# A helical minibinder against a bacterial PIN-family toxin

## The target and its site

The target was a putative bacterial toxin of the PIN family, a component of a toxin-antitoxin system.

Target sequence: MQGTEVKRIVLDTNVTVSAFFWNGNSRKIYELAKRNKIKILYSKEIEAELIRVLSYKKFGLSPHEIIPLVNDFRKTATLINIKSKIHIIKEDPTDNIFIECAINGKAKYIISGDHHLLEQKNFQGIDILKPKDFLEF

Starting binder, a 78-residue minibinder: MSELLDLIYTFLEVNLNEFRKRMARASEEERRRLRREQQKEFRRYGKEFAKLFKGDEEGLKILEEIVEEFLKEIEEVQ

This is the structural model for those sequences.
């Protein structure tokens, strides 16, 4: 990761969740943001989706364990106000929230493992990459 | 509202919306059970969140008011 400017990126929800629970590529990206080497962007819609996913029974999290994780995300990432709604992905409209945030926040990258997002490859100059591919820059 | 109370409000709002989705798919008999269970869960959320406000009487009062607001909304979901 050797740019002259701080890269602005959006994480899909499963990348963020993976960063919380596993020592892998998603966590490496999240740690870069904590050190101000990159800038992770989010919207209120992305935050709501994160809360919804963290509430799944499979994670076994109590509400008092979820709040600190989302608070850490709020402190690590930058809130973007969404002025323009986007309807691009027909199969999963929820995935549009990441593209909306990236456009409104002028992100260069969306980091995702989601098939529907990755099939876009590039949208309006925004590259859609897996965590591993982003880290190999 | 403090950033912690705002985040708790957001948490409760997300969970209320998920409850609304379950109610929309439920039979009339199931709706009564789901409503009771959701109110019980939101009361439990309130007790768990209170742990985050040790020594903060003003925050605890606001938290209680927020939880009561959502309990009322749960009762009103059809």

The site was largely helical. One stretch of the target presented Ala48, Ile51 and Arg52, and another presented Pro63, His64, Ile66, Ile67, Val70, Asn71 and Arg74. The binder met this surface with its helices 1 and 2. All structures and binding effects described here were computed, and none was measured.

In each trial, substitutions were made in the incumbent, the best design up to that point, and the variant was compared with it. Substituted residues always belong to the binder.

## The helix 2 face and the Leu7 patch

Trial 1 changed Arg44 to Glu in helix 2, and predicted target engagement was comparable to that of the incumbent. The arginine had only grazed target Pro63, and the glutamate made no lasting contact, which may explain why reversing the charge mattered little. The starting design was retained.

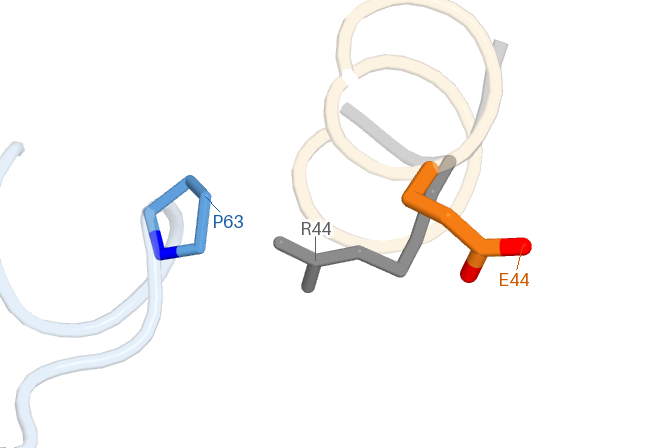
Arg44 to Glu near target Pro63, with the old side chain in gray, the new one in orange and target residues in blue. Throughout, dashed lines are the polar contacts of just the one model drawn; a bond that most other predictions lack is treated as absent in the text.

Trial 2 combined Leu7 to Phe in helix 1 with Glu48 to Leu in helix 2, yielding a much poorer predicted binder. Leu7 had nestled among target Ile67, Val70, Asn71 and Arg74, while Glu48 had rested on Pro63 and hydrogen-bonded to His64. The variant could not be placed reliably. A bulky ring at position 7 or the loss of polar chemistry at position 48 could have been responsible.

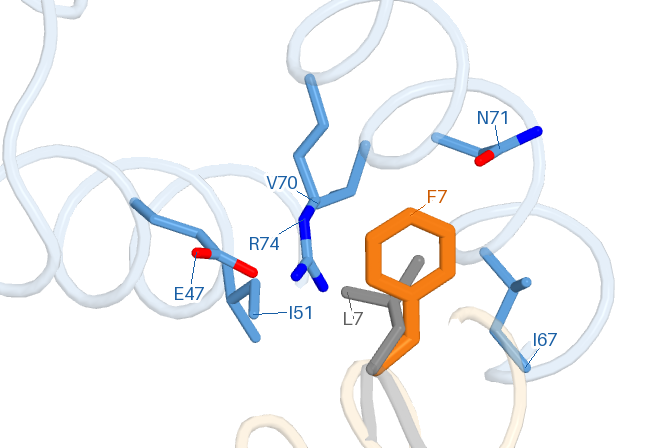
Leu7 to Phe, with target Ile67, Val70, Asn71 and Arg74.

In trial 3, carrying Tyr45 to Asp and Phe49 to Ala in helix 2, the binder was expected to attach more firmly. Asp45 preserved the tyrosine's contact with target Pro63, whereas Ala49 only brushed Pro63 and gave up the phenylalanine's contact with Ile67. Binder Glu48 now reached target Ser62, and binder Glu41 formed a salt bridge with target Lys57, although binder Arg44 also approached that like charge. Removing two aromatic rings may have let the helix settle more comfortably. Both substitutions were carried forward, their separate contributions unknown.

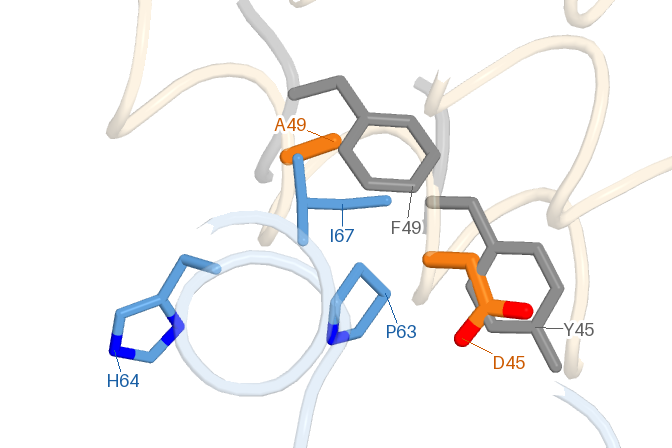
Tyr45 to Asp and Phe49 to Ala, with target Pro63, His64 and Ile67.

Trial 4 introduced Asp6 to Asn and Leu7 to Ile in helix 1, and the modeled complex suggested looser binding. Neutral Asn6 lost the salt bridge to target Arg74, which paired with binder Glu3 instead. Ile7 touched target Ile51 and Ile67 but no longer Val70, Asn71 or Arg74. The binder shifted, gaining contacts through Leu4 and Thr10 while Ile8 and Phe11 lost hydrophobic ones. Either the missing charge or isoleucine's branching near the backbone might have displaced the helix.

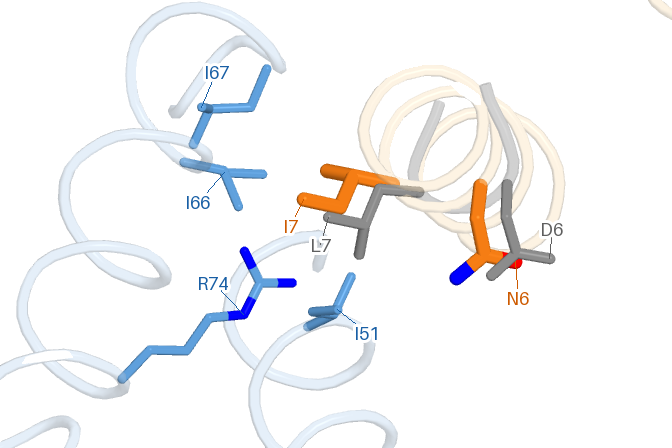
Asp6 to Asn and Leu7 to Ile near target Ile51, Ile67 and Arg74, with the old binder laid onto the new pose.

In trial 5, with Leu7 to Arg and Glu48 to His, the binder's predicted hold was far weaker. No dependable arrangement of the complex emerged. Arginine would bring positive charge to a partly hydrophobic patch beside target Arg74, and histidine might not reproduce the glutamate's hydrogen bond to target His64. The two effects could not be separated.

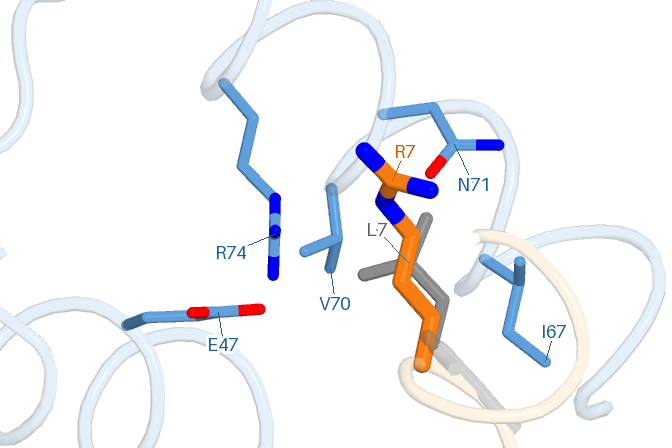
Leu7 to Arg, with target Ile67, Val70, Asn71 and Arg74.

## The hydrophobic center and its margins

Trial 6 changed Phe11 to Asp in helix 1, and this variant greatly underperformed the incumbent in predicted binding. The ring had lain against target Ile51, Pro63, Ile66 and Ile67. The binder now adopted a different pose, with Asp11 hydrogen-bonding to target Trp22 and Asn25. Burying a carboxylate among nonpolar side chains is costly, which probably disfavored the original site.

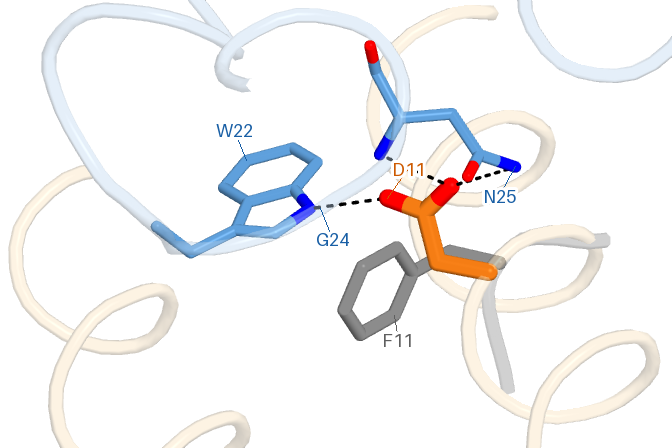
Phe11 to Asp near target Trp22, Gly24 and Asn25, with the old binder laid onto the new pose.

Trial 7, Glu41 to Phe in helix 2, reduced predicted engagement. The salt bridge to target Lys57 disappeared, and the phenylalanine found no stable partner. Binder Arg44 was no longer close to Lys57, but any relief of repulsion was apparently insufficient. A polar side chain seemed better suited to this margin.

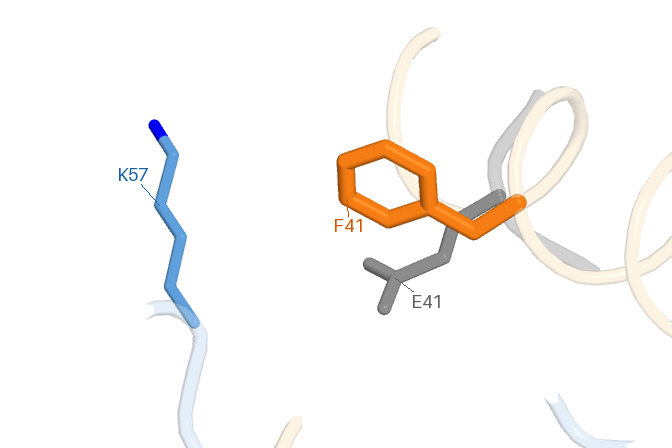
Glu41 to Phe, with target Lys57.

In trial 8, Glu18 to Tyr in helix 1 made the design a much poorer binder by prediction. Glutamate had lain against target Arg52, which the tyrosine scarcely reached. A flexible acidic side chain plausibly complemented the arginine better than a neutral ring, although no salt bridge had been modeled there.

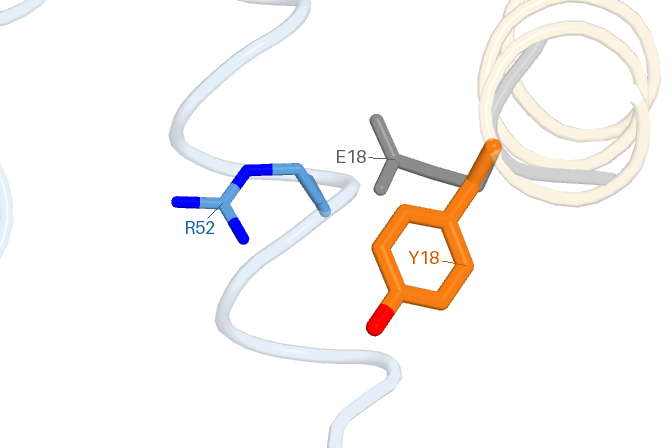
Glu18 to Tyr, with target Arg52.

Carrying Glu18 to Met and Asp45 to Glu in trial 9, the binder was expected to attach much less firmly. The new side chains still met target Arg52 and Pro63, respectively, but binder Phe11 lost target Ile67 and the Glu41 salt bridge opened. This fitted a preference for negative charge at position 18, though the longer side chain at position 45 could also have contributed.

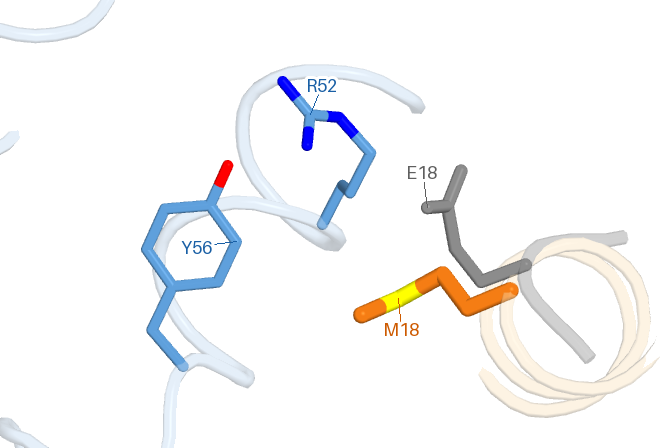
Glu18 to Met, with target Arg52 and Tyr56.

Trial 10 changed Leu52 to Gln in helix 2, which markedly loosened binding in the model. Leucine had covered target His64, Ile67 and Pro68, whereas glutamine made only glancing contact with His64. Binder Ile8 also lost target Ile67, and the Glu41 salt bridge was absent. The polar amide was probably a poor cover for this largely nonpolar surface.

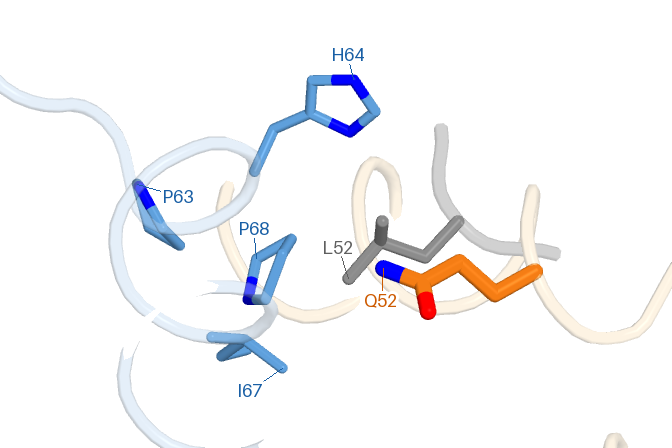
Leu52 to Gln, with target Pro63, His64, Ile67 and Pro68.

## The surface around target Ile51 and Ile67

In the Ala49 to Pro variant of trial 11, the computed hold on the target was weaker. Proline reached target Ile67, but binder Thr10 lost target Ile51, Phe11 lost Ile67, and the Glu41 salt bridge broke. Proline lacks the backbone amide hydrogen that a helix uses, so distortion of helix 2 may have outweighed the new contact.

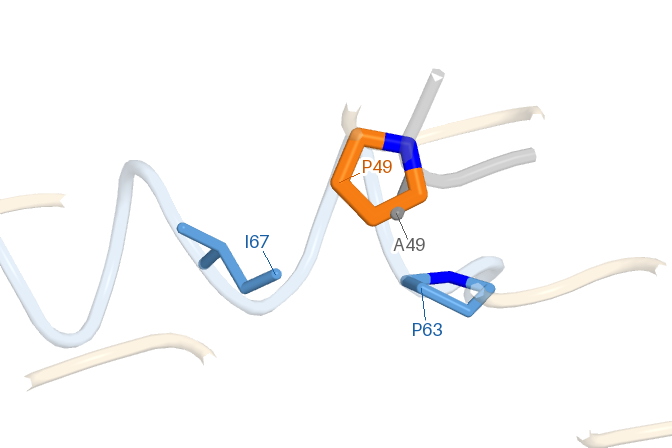
Ala49 to Pro, with target Pro63 and Ile67.

Trial 12 made the single substitution Leu7 to Met, and the variant fell far short of the incumbent in predicted binding. The leucine's contacts from target Ile67 to Arg74 gave way to a complex of uncertain geometry. Because methionine is also hydrophobic, the patch appeared to favor leucine's particular shape. This agreed with the earlier variants bearing Phe, Ile or Arg, each of which had included a second substitution.

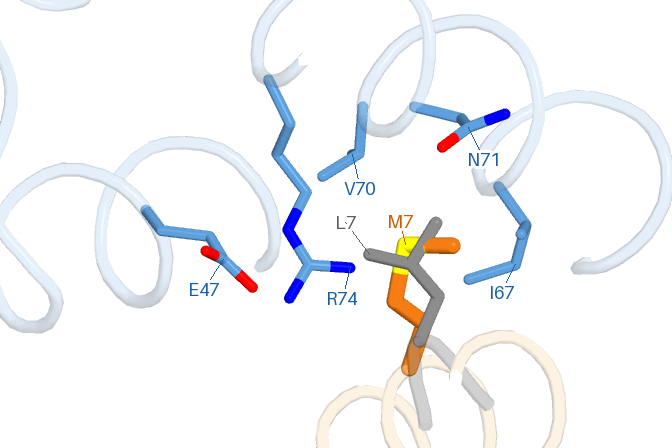
Leu7 to Met, with target Ile67, Val70, Asn71 and Arg74.

Trial 13 paired Leu4 to Met with Val14 to Ile, both in helix 1, and predicted engagement was reduced. Met4 remained peripheral, skimming target Ile67 and Asn71, and Ile14 kept the valine's contacts with target Ala48, Ile51 and Arg52. Binder Glu48 lost target Pro63. These small differences did not clearly explain the result.

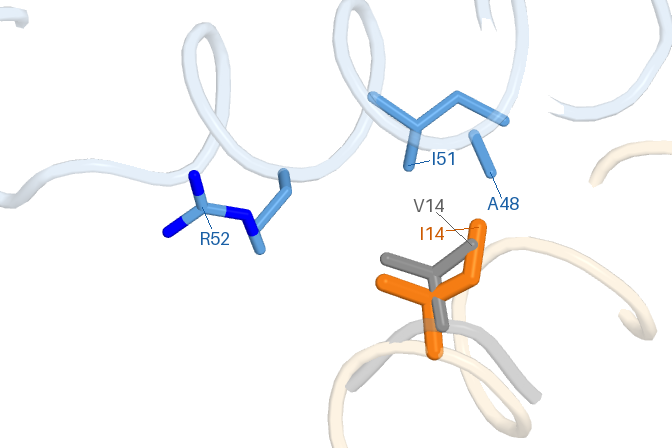
Val14 to Ile, with target Ala48, Ile51 and Arg52.

In trial 14, Phe11 to Lys produced a far poorer predicted binder. With the ring gone from the target's Ile51, Pro63, Ile66 and Ile67 cluster, the binder had no well-defined placement. Both charges had now fared badly here, pointing to a need for nonpolar bulk.

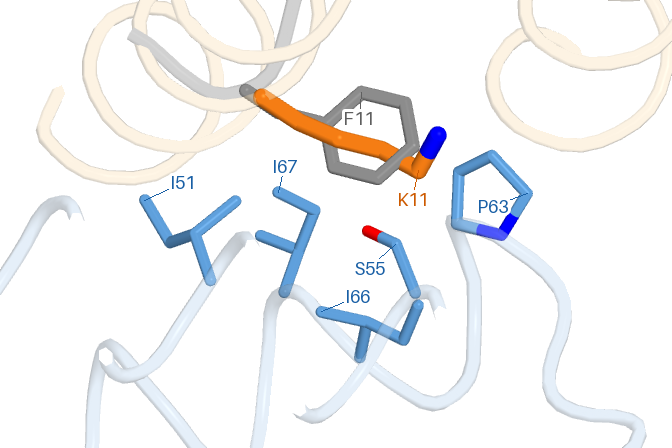
Phe11 to Lys near target Ile51, Pro63, Ile66 and Ile67, with the variant laid onto the earlier design's pose.

Carrying Asp6 to Glu in trial 15, the binder was expected to attach about as firmly as the incumbent. Either acid formed the salt bridge with target Arg74, suggesting that the extra methylene was easily accommodated. Asp6 was retained.

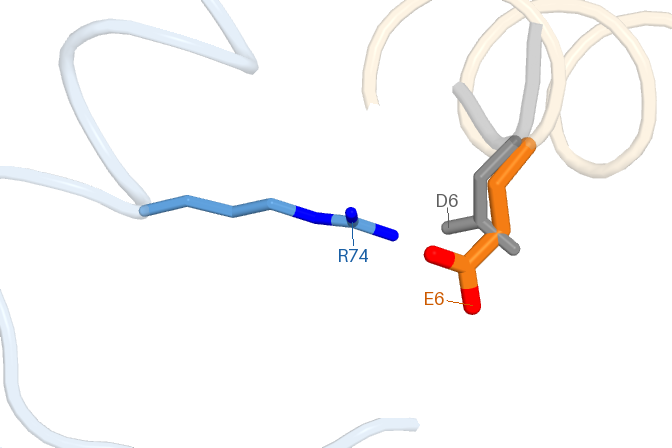
Asp6 to Glu, with target Arg74.

Trial 16 changed Thr10 to Leu in helix 1, and the modeled complex indicated tighter binding. Threonine had touched target Ile51, and leucine extended this contact to Glu47. Greater nonpolar coverage and leucine's stronger helix preference may both have helped. Binder Glu41 and Arg44 both lost their proximity to target Lys57, so the salt bridge there was evidently dispensable. This variant became the incumbent.

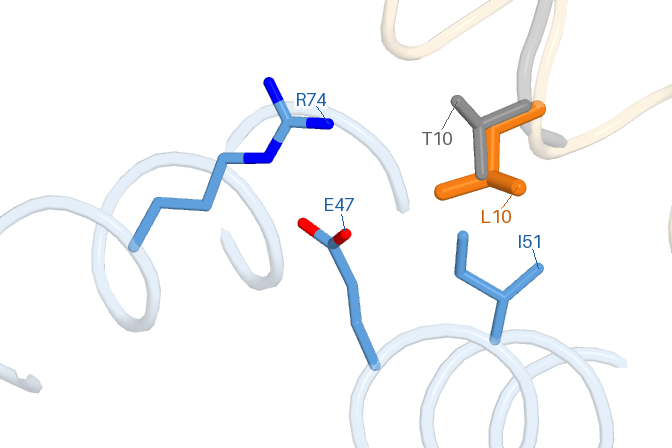
Thr10 to Leu, with target Glu47, Ile51 and Arg74.

## Positions facing target Ala48 and His64

In trial 17, with Val14 to Tyr and Glu48 to Tyr, the predicted hold was much weaker. Val14 had fitted against target Ala48, Ile51 and Arg52, and Glu48 against Ser62, Pro63 and His64. The variant's position on the target was unresolved. Either large ring could have crowded the interface.

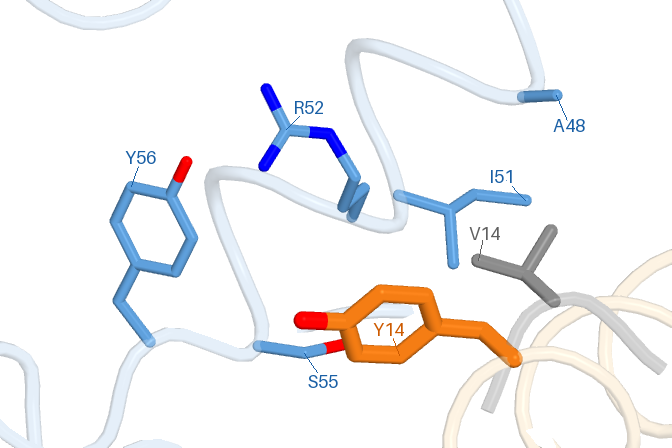
Val14 to Tyr, with target Ala48, Ile51 and Arg52.

Trial 18 combined Glu48 to Ser with Phe53 to Leu and Lys54 to Pro in the loop after helix 2, and the variant outperformed the incumbent in predicted binding. Ser48 relinquished target Ser62, kept Pro63 and the hydrogen bond to His64, and added a hydrogen bond to the His64 backbone. Binder Phe11 lost target Ile67. Neither loop position made persistent target contact before or after. The short hydroxyl side chain may have allowed a closer fit, but the loop substitutions could have acted through the binder's own fold. All three were carried forward.

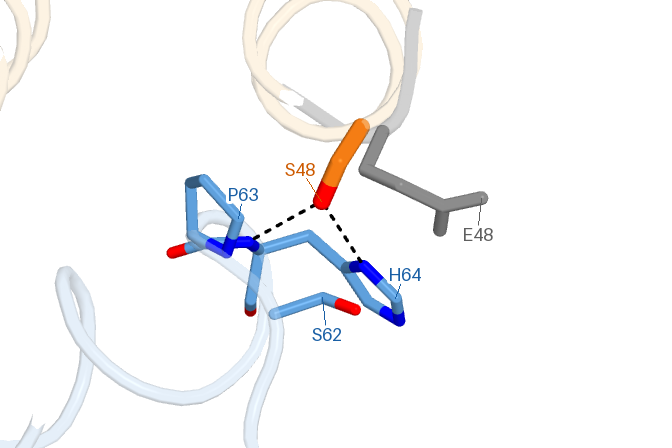
Glu48 to Ser, with target Ser62, Pro63 and His64.

Trial 19 introduced Lys51 to Ala and Leu52 to Phe in helix 2, and predicted engagement was sharply reduced. Ala51 lost the lysine's contact with target His64, while Phe52 met the same His64, Ile67 and Pro68 as leucine. Lost coverage of His64 or a poorer fit of the rigid ring could account for the decline.

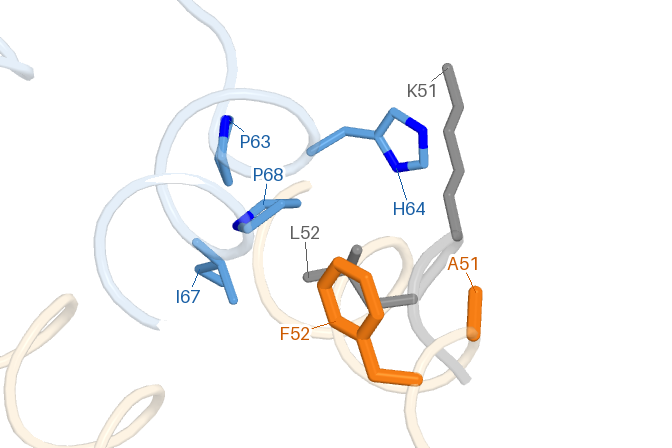
Lys51 to Ala and Leu52 to Phe, with target Pro63, His64, Ile67 and Pro68.

## What the predictions favored

The best design was that of trial 18, carrying Thr10 to Leu, Tyr45 to Asp, Glu48 to Ser, Phe49 to Ala, Phe53 to Leu and Lys54 to Pro. It was predicted to bind far better than the starting design, and its interface was modeled with confidence.

Final binder: MSELLDLIYLFLEVNLNEFRKRMARASEEERRRLRREQQKEFRRDGKSAAKLLPGDEEGLKILEEIVEEFLKEIEEVQ

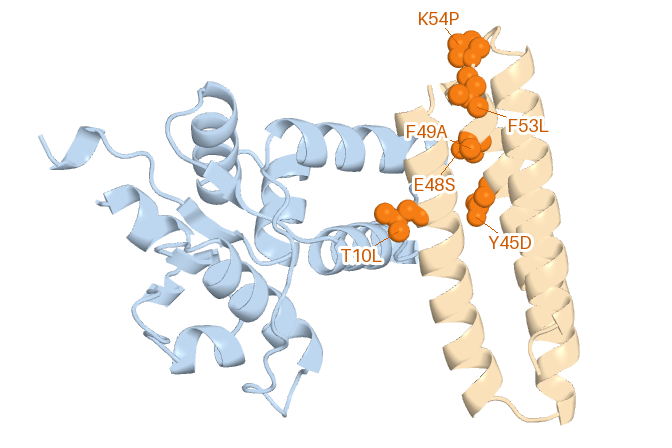
The final complex, with the target in pale blue, the binder in pale orange and side chains that differ from the start as orange spheres.

On helix 1, the predictions favored a closely fitted hydrophobic face: Leu7 against target Ile67 and Val70, Leu10 against Glu47 and Ile51, Phe11 among Ile51, Pro63 and Ile66, and compact Val14 against Ala48. Polar residues bordered it, with either acid at position 6 for target Arg74 and glutamate at position 18 beside Arg52. Binder Asn15, never varied, hydrogen-bonded to target Ser55.

On helix 2, they favored small side chains near target Pro63 and His64, namely Asp45, Ser48 and Ala49, although each arrived with other substitutions. Beyond these, binder Lys51 lay against target His64, and Leu52 covered Ile67 and Pro68.

The predictions argued against charge at position 11, replacement of Leu7 even by another hydrophobic residue, loss of the acid at position 18, a polar amide at position 52 and proline at position 49. Every variant that introduced an aromatic ring, whether alone or with another substitution, was also predicted to bind less well.